Student: The target is an AlpA-family transcriptional regulator from Comamonadaceae: MQLHPTARQFDALPDEGLIRLAQLVASPKNPAAPVPISASSLWRMVKAGTFPAPLKLGAKTTCWRVADVRRWLAQQEVA

The starting design is a 90-residue minibinder: SRAQLLLEIRVLDELLAILDQMPPDPEPPDEPSESDEDFFYDTFYSYMAAGLTTPAAIRALARKIRGNMEKRVALRLARRARADTERDAQ

Predicted starting complex, target first:
Amino acid sequence: MQLHPTARQFDALPDEGLIRLAQLVASPKNPAAPVPISASSLWRMVKAGTFPAPLKLGAKTTCWRVADVRRWLAQQEVA
Amino acid sequence: SRAQLLLEIRVLDELLAILDQMPPDPEPPDEPSESDEDFFYDTFYSYMAAGLTTPAAIRALARKIRGNMEKRVALRLARRARADTERDAQ
Repeated sequence: MQLHPTARQFDALPDEGLIRLAQLVASPKNPAAPVPISASSLWRMVKAGTFPAPLKLGAKTTCWRVADVRRWLAQQEVA
Repeated sequence: SRAQLLLEIRVLDELLAILDQMPPDPEPPDEPSESDEDFFYDTFYSYMAAGLTTPAAIRALARKIRGNMEKRVALRLARRARADTERDAQ
């Protein structure tokens, strides 16, 4: 089935989906990334337990559940 | 904390020195793959979280990284992490 004509970045992903580091943190290739911090900061938080733990798919593929990222983002709201 | 970020910079500087002295590869890749990025960040930050920051631990870290990616790629990722961390510390 063909997807609808315009897919939006993170907001369009299903909760059951997976996202990799390059799509998660802001970069020149992904300026609209959902988490506005450096890759170093994100991994620091993963190891400290303040960002969701990743999933390993095979030996060298690391990803995150979209639902887990959305839950974390909701916890960061101030307004 | 700032003290932790400064420690990361010190460890990255030592890691860079060790990597730089390792033999080069004949045909280095153009860019780090996503798998190279995943491995570098997971491994480096696992060592940091475990407090493995002695010169011997950093040599072991360098060997582990080089066993999984080319010299030029390892150097590029370590330099990127250092730049990010220096910016984060400001």

Where do they meet?

Tutor: The binder's second helix lies across target L21, A39 and W43, amid the positively charged R20, R44, K47, K56 and K60. Its first and fourth helices also reach R44. Every structure and binding outcome here is predicted, not measured. Each candidate is compared with the template, the best design so far. Substitutions are always in the binder, and the partners they touch are in the target.

Student: A49 rests against target K47, and A81 grazes S40. Does A49L/A81G enhance binding?

Tutor: No, predicted binding falls sharply, and no reliable complex emerges. Leucine may crowd K47, or glycine may loosen the fourth helix.

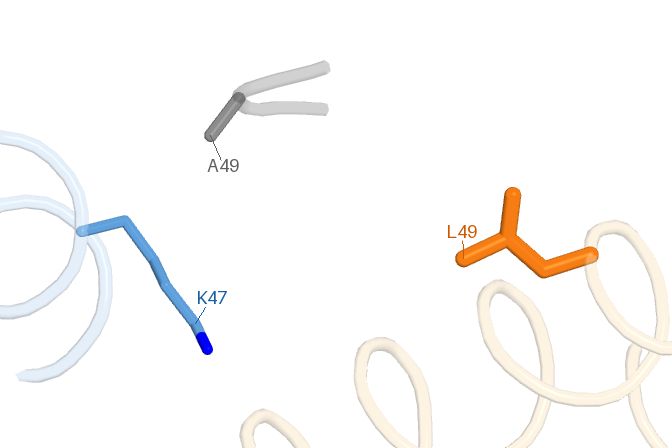
A49L beside target K47, overlaid on the template's pose, with the old side chain gray, the new one orange and target residues blue. Here and below, any dashes link polar atoms that lie close in one sampled model; the discussion ignores those that don't recur across predictions.

Student: L5 leans on target R44, and D84 on S38. Would L5K/D84S be worth keeping?

Tutor: No, modelled binding declines. K5 still touches R44 and S84 hydrogen-bonds to S38, but binder Y45 loses its hydrogen bond to R44. Adding positive charge and removing negative charge near an arginine probably hurts.

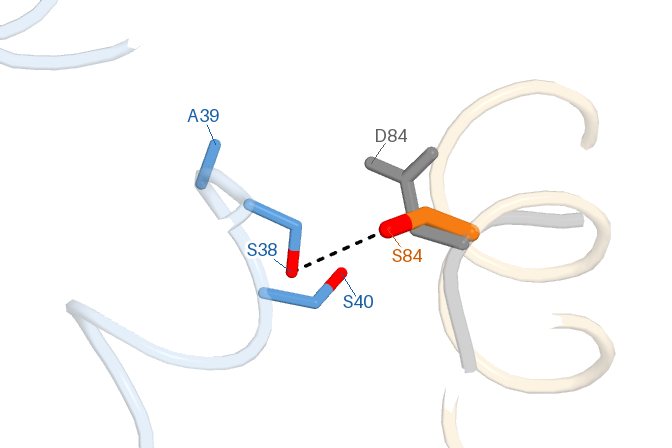
D84S with target S38, A39 and S40.

Student: E8 forms a salt bridge with target R44. I'm tempted to drop E8D/D84P, which also changes the S38 contact. Would I miss a better binder?

Tutor: No, the prediction is much worse, with no dependable pose. Aspartate may fall short of R44, and proline tends to break helices.

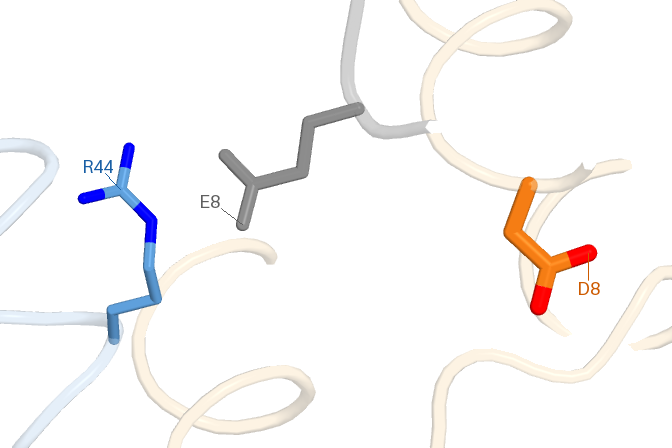
E8D near target R44, overlaid on the template's pose.

Student: T85 hydrogen-bonds to target R44, next to D84 on S38. Gain, loss or no change from D84H/T85L?

Tutor: A predicted loss. H84 finds no lasting partner, and L85 only skims S40 and R44. This polar patch seems to suit the small polar originals better.

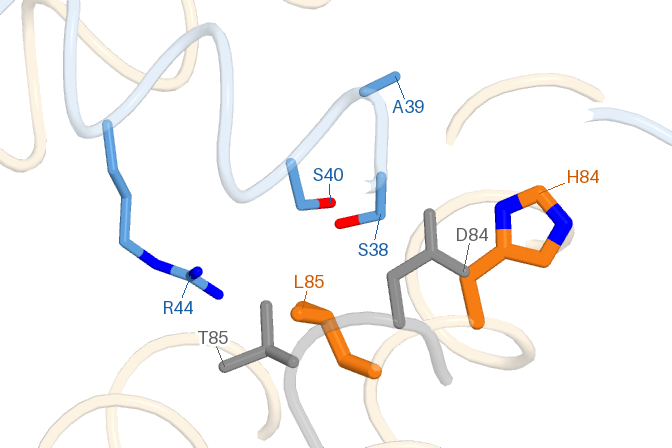
D84H/T85L with target S38, S40 and R44.

Student: E37 just brushes target L21, and V73 has no stable contact. Should E37L/V73A be avoided?

Tutor: No, it boosts predicted binding and becomes the template. L37 settles against target A22, while binder E34 gains a hydrogen bond to Q23 and binder F39 meets K60. Leucine plausibly suits that nonpolar spot, though A73, still out of contact, could contribute.

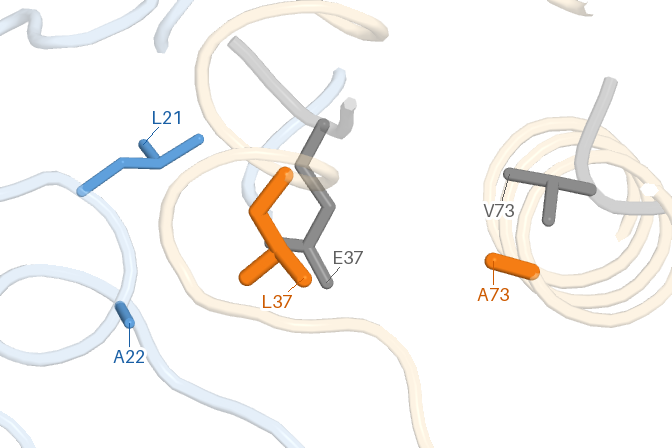
E37L/V73A with target L21 and A22.

Student: S35 now lies against target K60, and T85 bonds to R44. How would binding shift with S35W/T85Q?

Tutor: It would likely weaken greatly. W35 hydrogen-bonds to the K60 backbone and Q85 to S40 and R44, but binder L5 and E8 stop packing against R44. The larger side chains may displace their neighbours.

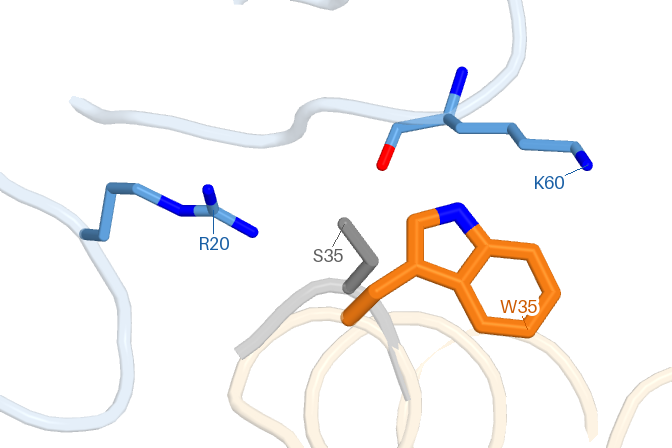
S35W with target R20 and K60.

Student: Again S35 sits by target K60, while A57 has no lasting contact. Does S35D/A57G enhance binding?

Tutor: Yes, in the model, and it is the new template. D35 keeps the K60 contact, salt-bridges R20 and hydrogen-bonds to T61, while binder D36 pairs with K60. An acid between two basic residues is the likely benefit, though G57, still away from the target, isn't tested alone.

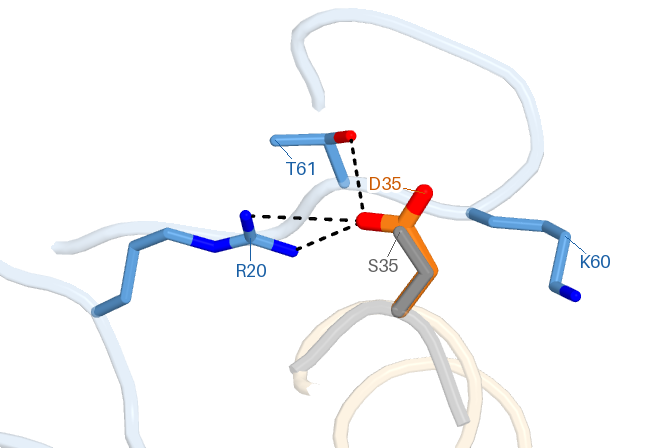
S35D with target R20, K60 and T61.

Student: L5R/D35L replaces a residue lying on target R44 and the acid contacting R20, K60 and T61. Is it worth adopting?

Tutor: No, predicted binding drops steeply, leaving no credible pose. Leucine cannot pair with R20, and arginine may repel R44.

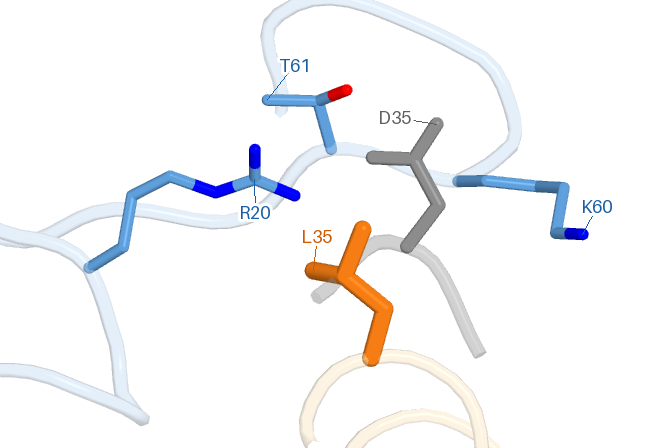
D35L near target R20, K60 and T61, overlaid on the template's pose.

Student: D38 pairs with target R20, as D35 does, and hydrogen-bonds to the T62 backbone. Would skipping D35Y/D38L mean missing a better binder?

Tutor: No, it is predicted to be far worse, and its placement is uncertain. Stripping both charges from beside R20 is the probable cause.

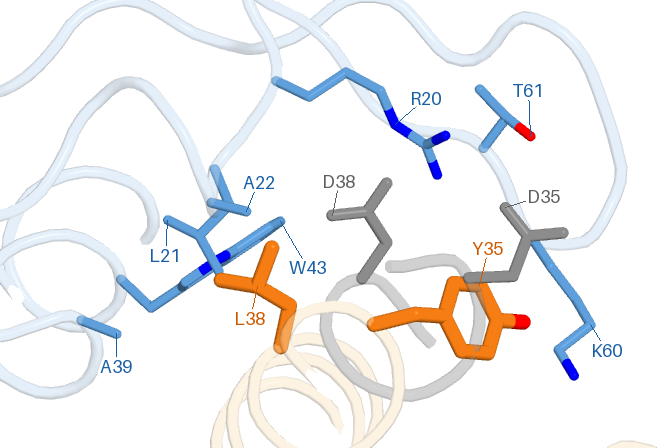
D35Y/D38L near target R20, K60 and T61, overlaid on the template's pose.

Student: L37 covers target L21 and A22, and Y41 touches L21, A39, S40 and W43. Gain, loss or no change from L37A/Y41S?

Tutor: A large computed loss, with no settled pose. Such small side chains presumably leave the hydrophobic patch uncovered.

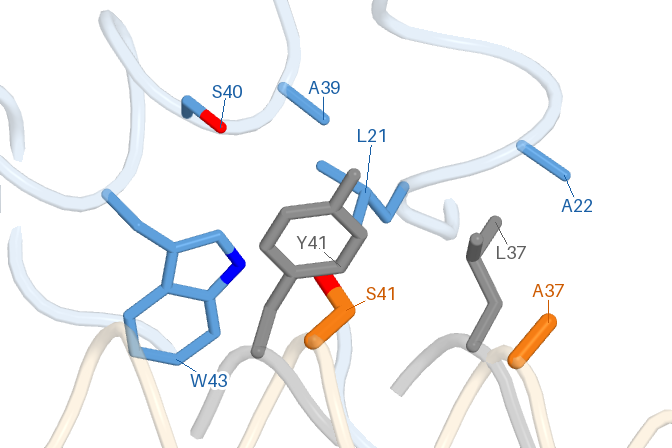
L37A/Y41S near target L21, A22 and W43, overlaid on the template's pose.

Student: D38 holds target R20 and T62, while Y45 bonds to S40 and lies along W43, R44 and K47. Should D38T/Y45S be avoided?

Tutor: Yes, predicted binding drops heavily. T38 touches L21 and T62 without the salt bridge, and S45 reaches only K47. Lost charge and lost aromatic surface probably both count.

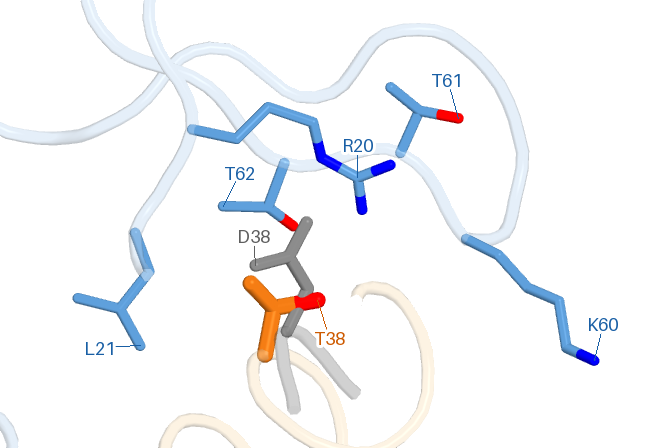
D38T with target R20, L21 and T62.

Student: How would binding shift with L5W/L37E, which changes the leucines on target R44 and on L21 and A22?

Tutor: It would likely weaken greatly, and no trustworthy complex forms. Glutamate is a poor match for nonpolar neighbours, but the starting design docks with E37, so tryptophan's bulk may also matter.

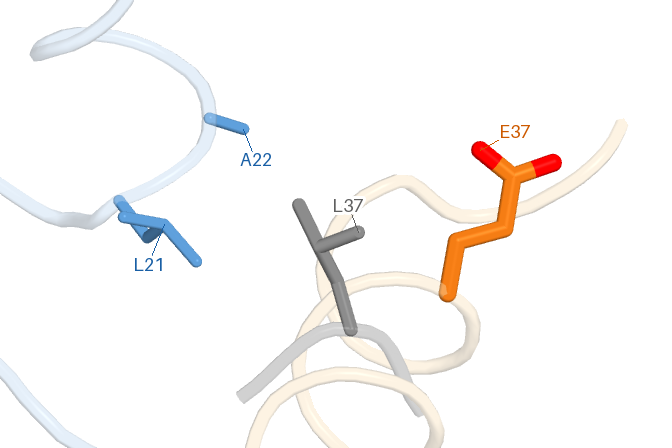
L37E near target L21 and A22, overlaid on the template's pose.

Student: Binder F39 rests on target K60, beside D38 on R20 and T62. Does D38F/F39W enhance binding?

Tutor: No, it reduces predicted binding. F38 meets W43, K56 and T62, but W39 loses contact, and neither position 38 nor D35 pairs with R20 now. The new packing apparently cannot repay those losses.

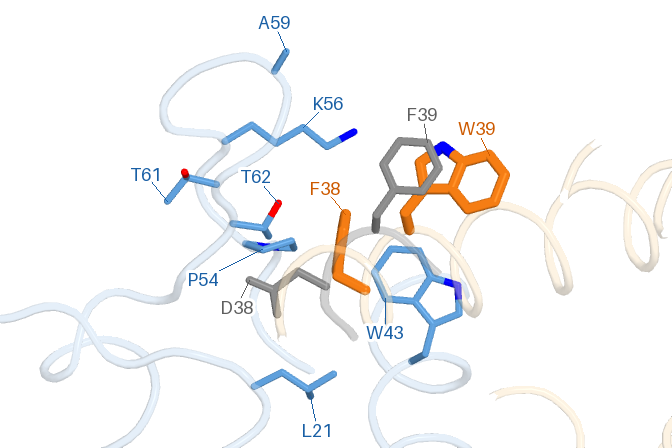
D38F/F39W with target W43, K56 and T62.

Student: T85 bonds to target R44, while D88 salt-bridges it and hydrogen-bonds to S38 and S41. Would T85I/D88G be worth keeping?

Tutor: No, expected binding declines. I85 hardly reaches S40 and R44, and G88 holds nothing. Neither has a polar side chain, which likely loosens the fourth helix's grip.

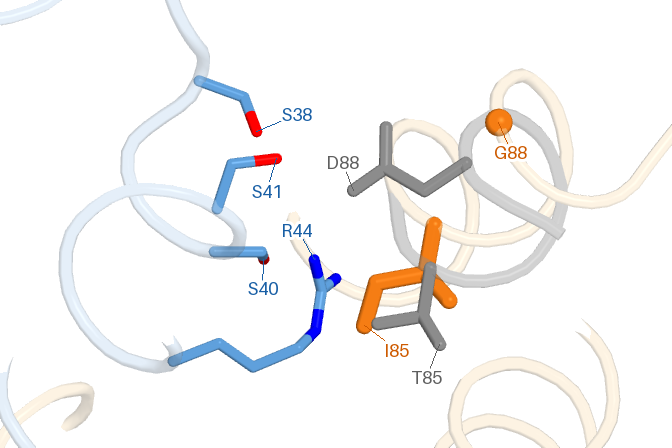
T85I/D88G with target S38, S41 and R44.

Student: E34 pairs with target R20, touches A22 and bonds to Q23, whereas A73 has no regular partner. If I drop E34D/A73V, do I miss a better binder?

Tutor: No, the prediction is far poorer. D34 merely grazes R20 and A22, and V73 stays out of contact. Since earlier templates carry valine, the acid's shorter reach is the likelier cause.

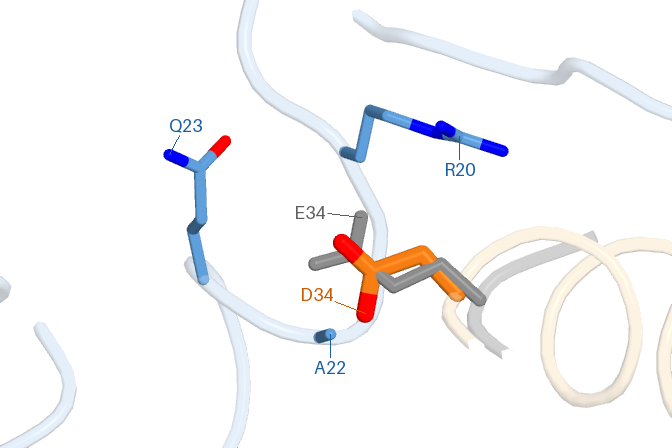
E34D with target R20, A22 and Q23.

Student: D38E/Y41W enlarges the acid on target R20 and T62 and the ring on L21, A39, S40 and W43. Gain, loss or no change?

Tutor: A large predicted loss. E38 keeps aspartate's bonds, and W41 trades the L21 contact for a hydrogen bond to S40. Binder D35 loses its bond to T61, but the contacts don't explain so big a drop.

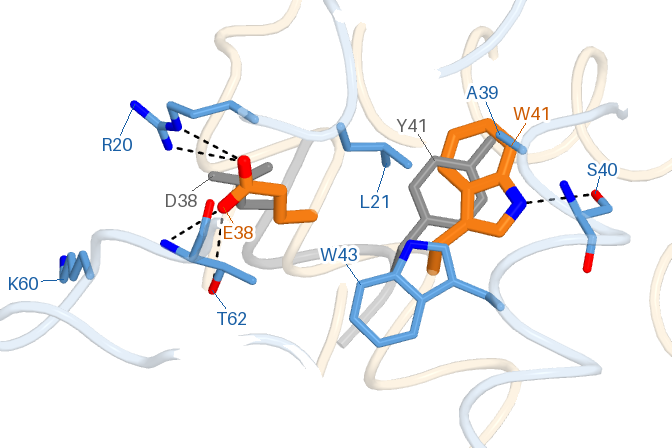
D38E/Y41W with target R20, L21, S40, W43 and T62.

Student: Neither P29, in a loop, nor A50, in the second helix, touches the target consistently. Should P29E/A50S be avoided?

Tutor: No, it improves predicted binding and becomes the template. Neither new residue makes a stable contact, so the reason is unclear. Extra negative charge near a basic surface might help.

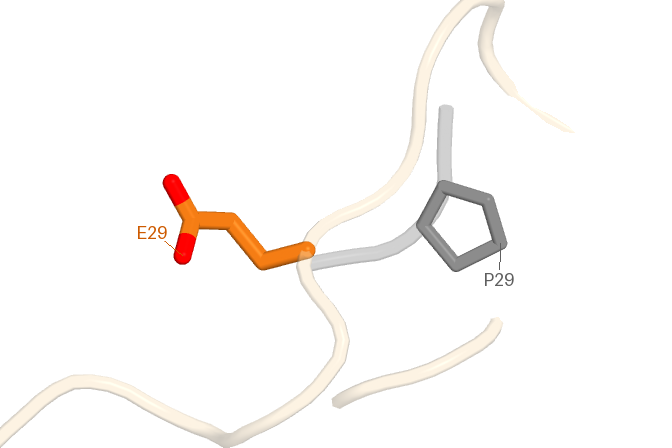
P29E, with the earlier binder overlaid on the new pose and no target residue close enough to show.

Student: Y45 spans target S40, W43, R44 and K47, and T85 bonds to R44. How would binding shift with Y45A/T85F?

Tutor: It would likely weaken markedly. A45 touches only W43 and K47, and F85 leans on S40. Both positions lose hold of R44, as does binder L5, which may explain it.

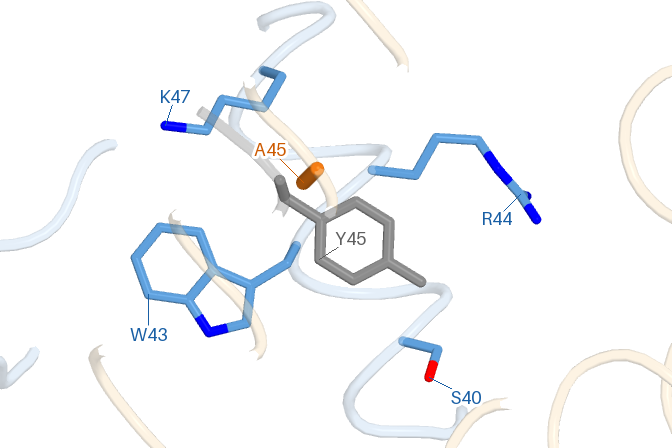
Y45A with target S40, W43, R44 and K47.

Student: D35 pairs with target R20 and touches K60, and A49 lies against K47. Does D35N/A49D enhance binding?

Tutor: No, predicted binding is far lower, with no convincing pose. Asparagine keeps aspartate's shape without its charge, and position 49 may lack room for aspartate, even beside a lysine.

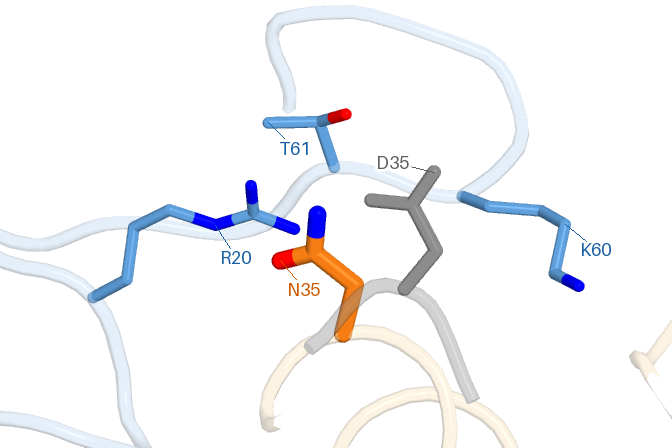
D35N near target R20, K60 and T61, overlaid on the template's pose.

Student: Which design comes out best?

Tutor: The one carrying E37L/V73A, S35D/A57G and P29E/A50S, which is predicted to bind far better than the start, with a confidently modelled interface: SRAQLLLEIRVLDELLAILDQMPPDPEPEDEPSEDDLDFFYDTFYSYMASGLTTPAGIRALARKIRGNMEKRAALRLARRARADTERDAQ

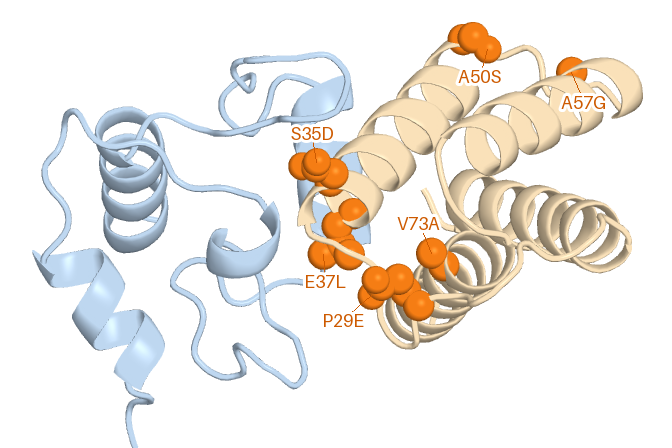
The final complex, with the target pale blue, the binder pale orange and the side chains that differ from the start as orange spheres.

Student: So what does this target want from a binder?

Tutor: The predictions favor a hydrophobic core ringed by acids, mostly on the second helix. Binder L37, Y41 and Y45 cover target A22, L21, A39 and W43, with a small A49 against K47. Binder E34, D35 and D38 surround target R20, D36 pairs with K60, and D42 with K47 and K56. Target R44 is held by binder L5, E8, T85 and D88.

They disfavor neutralizing the acids or changing their length, shrinking the tyrosines, putting positive charge or bulk at position 5, and enlarging positions 49 or 85. Because substitutions come in pairs, each single-position preference remains an inference.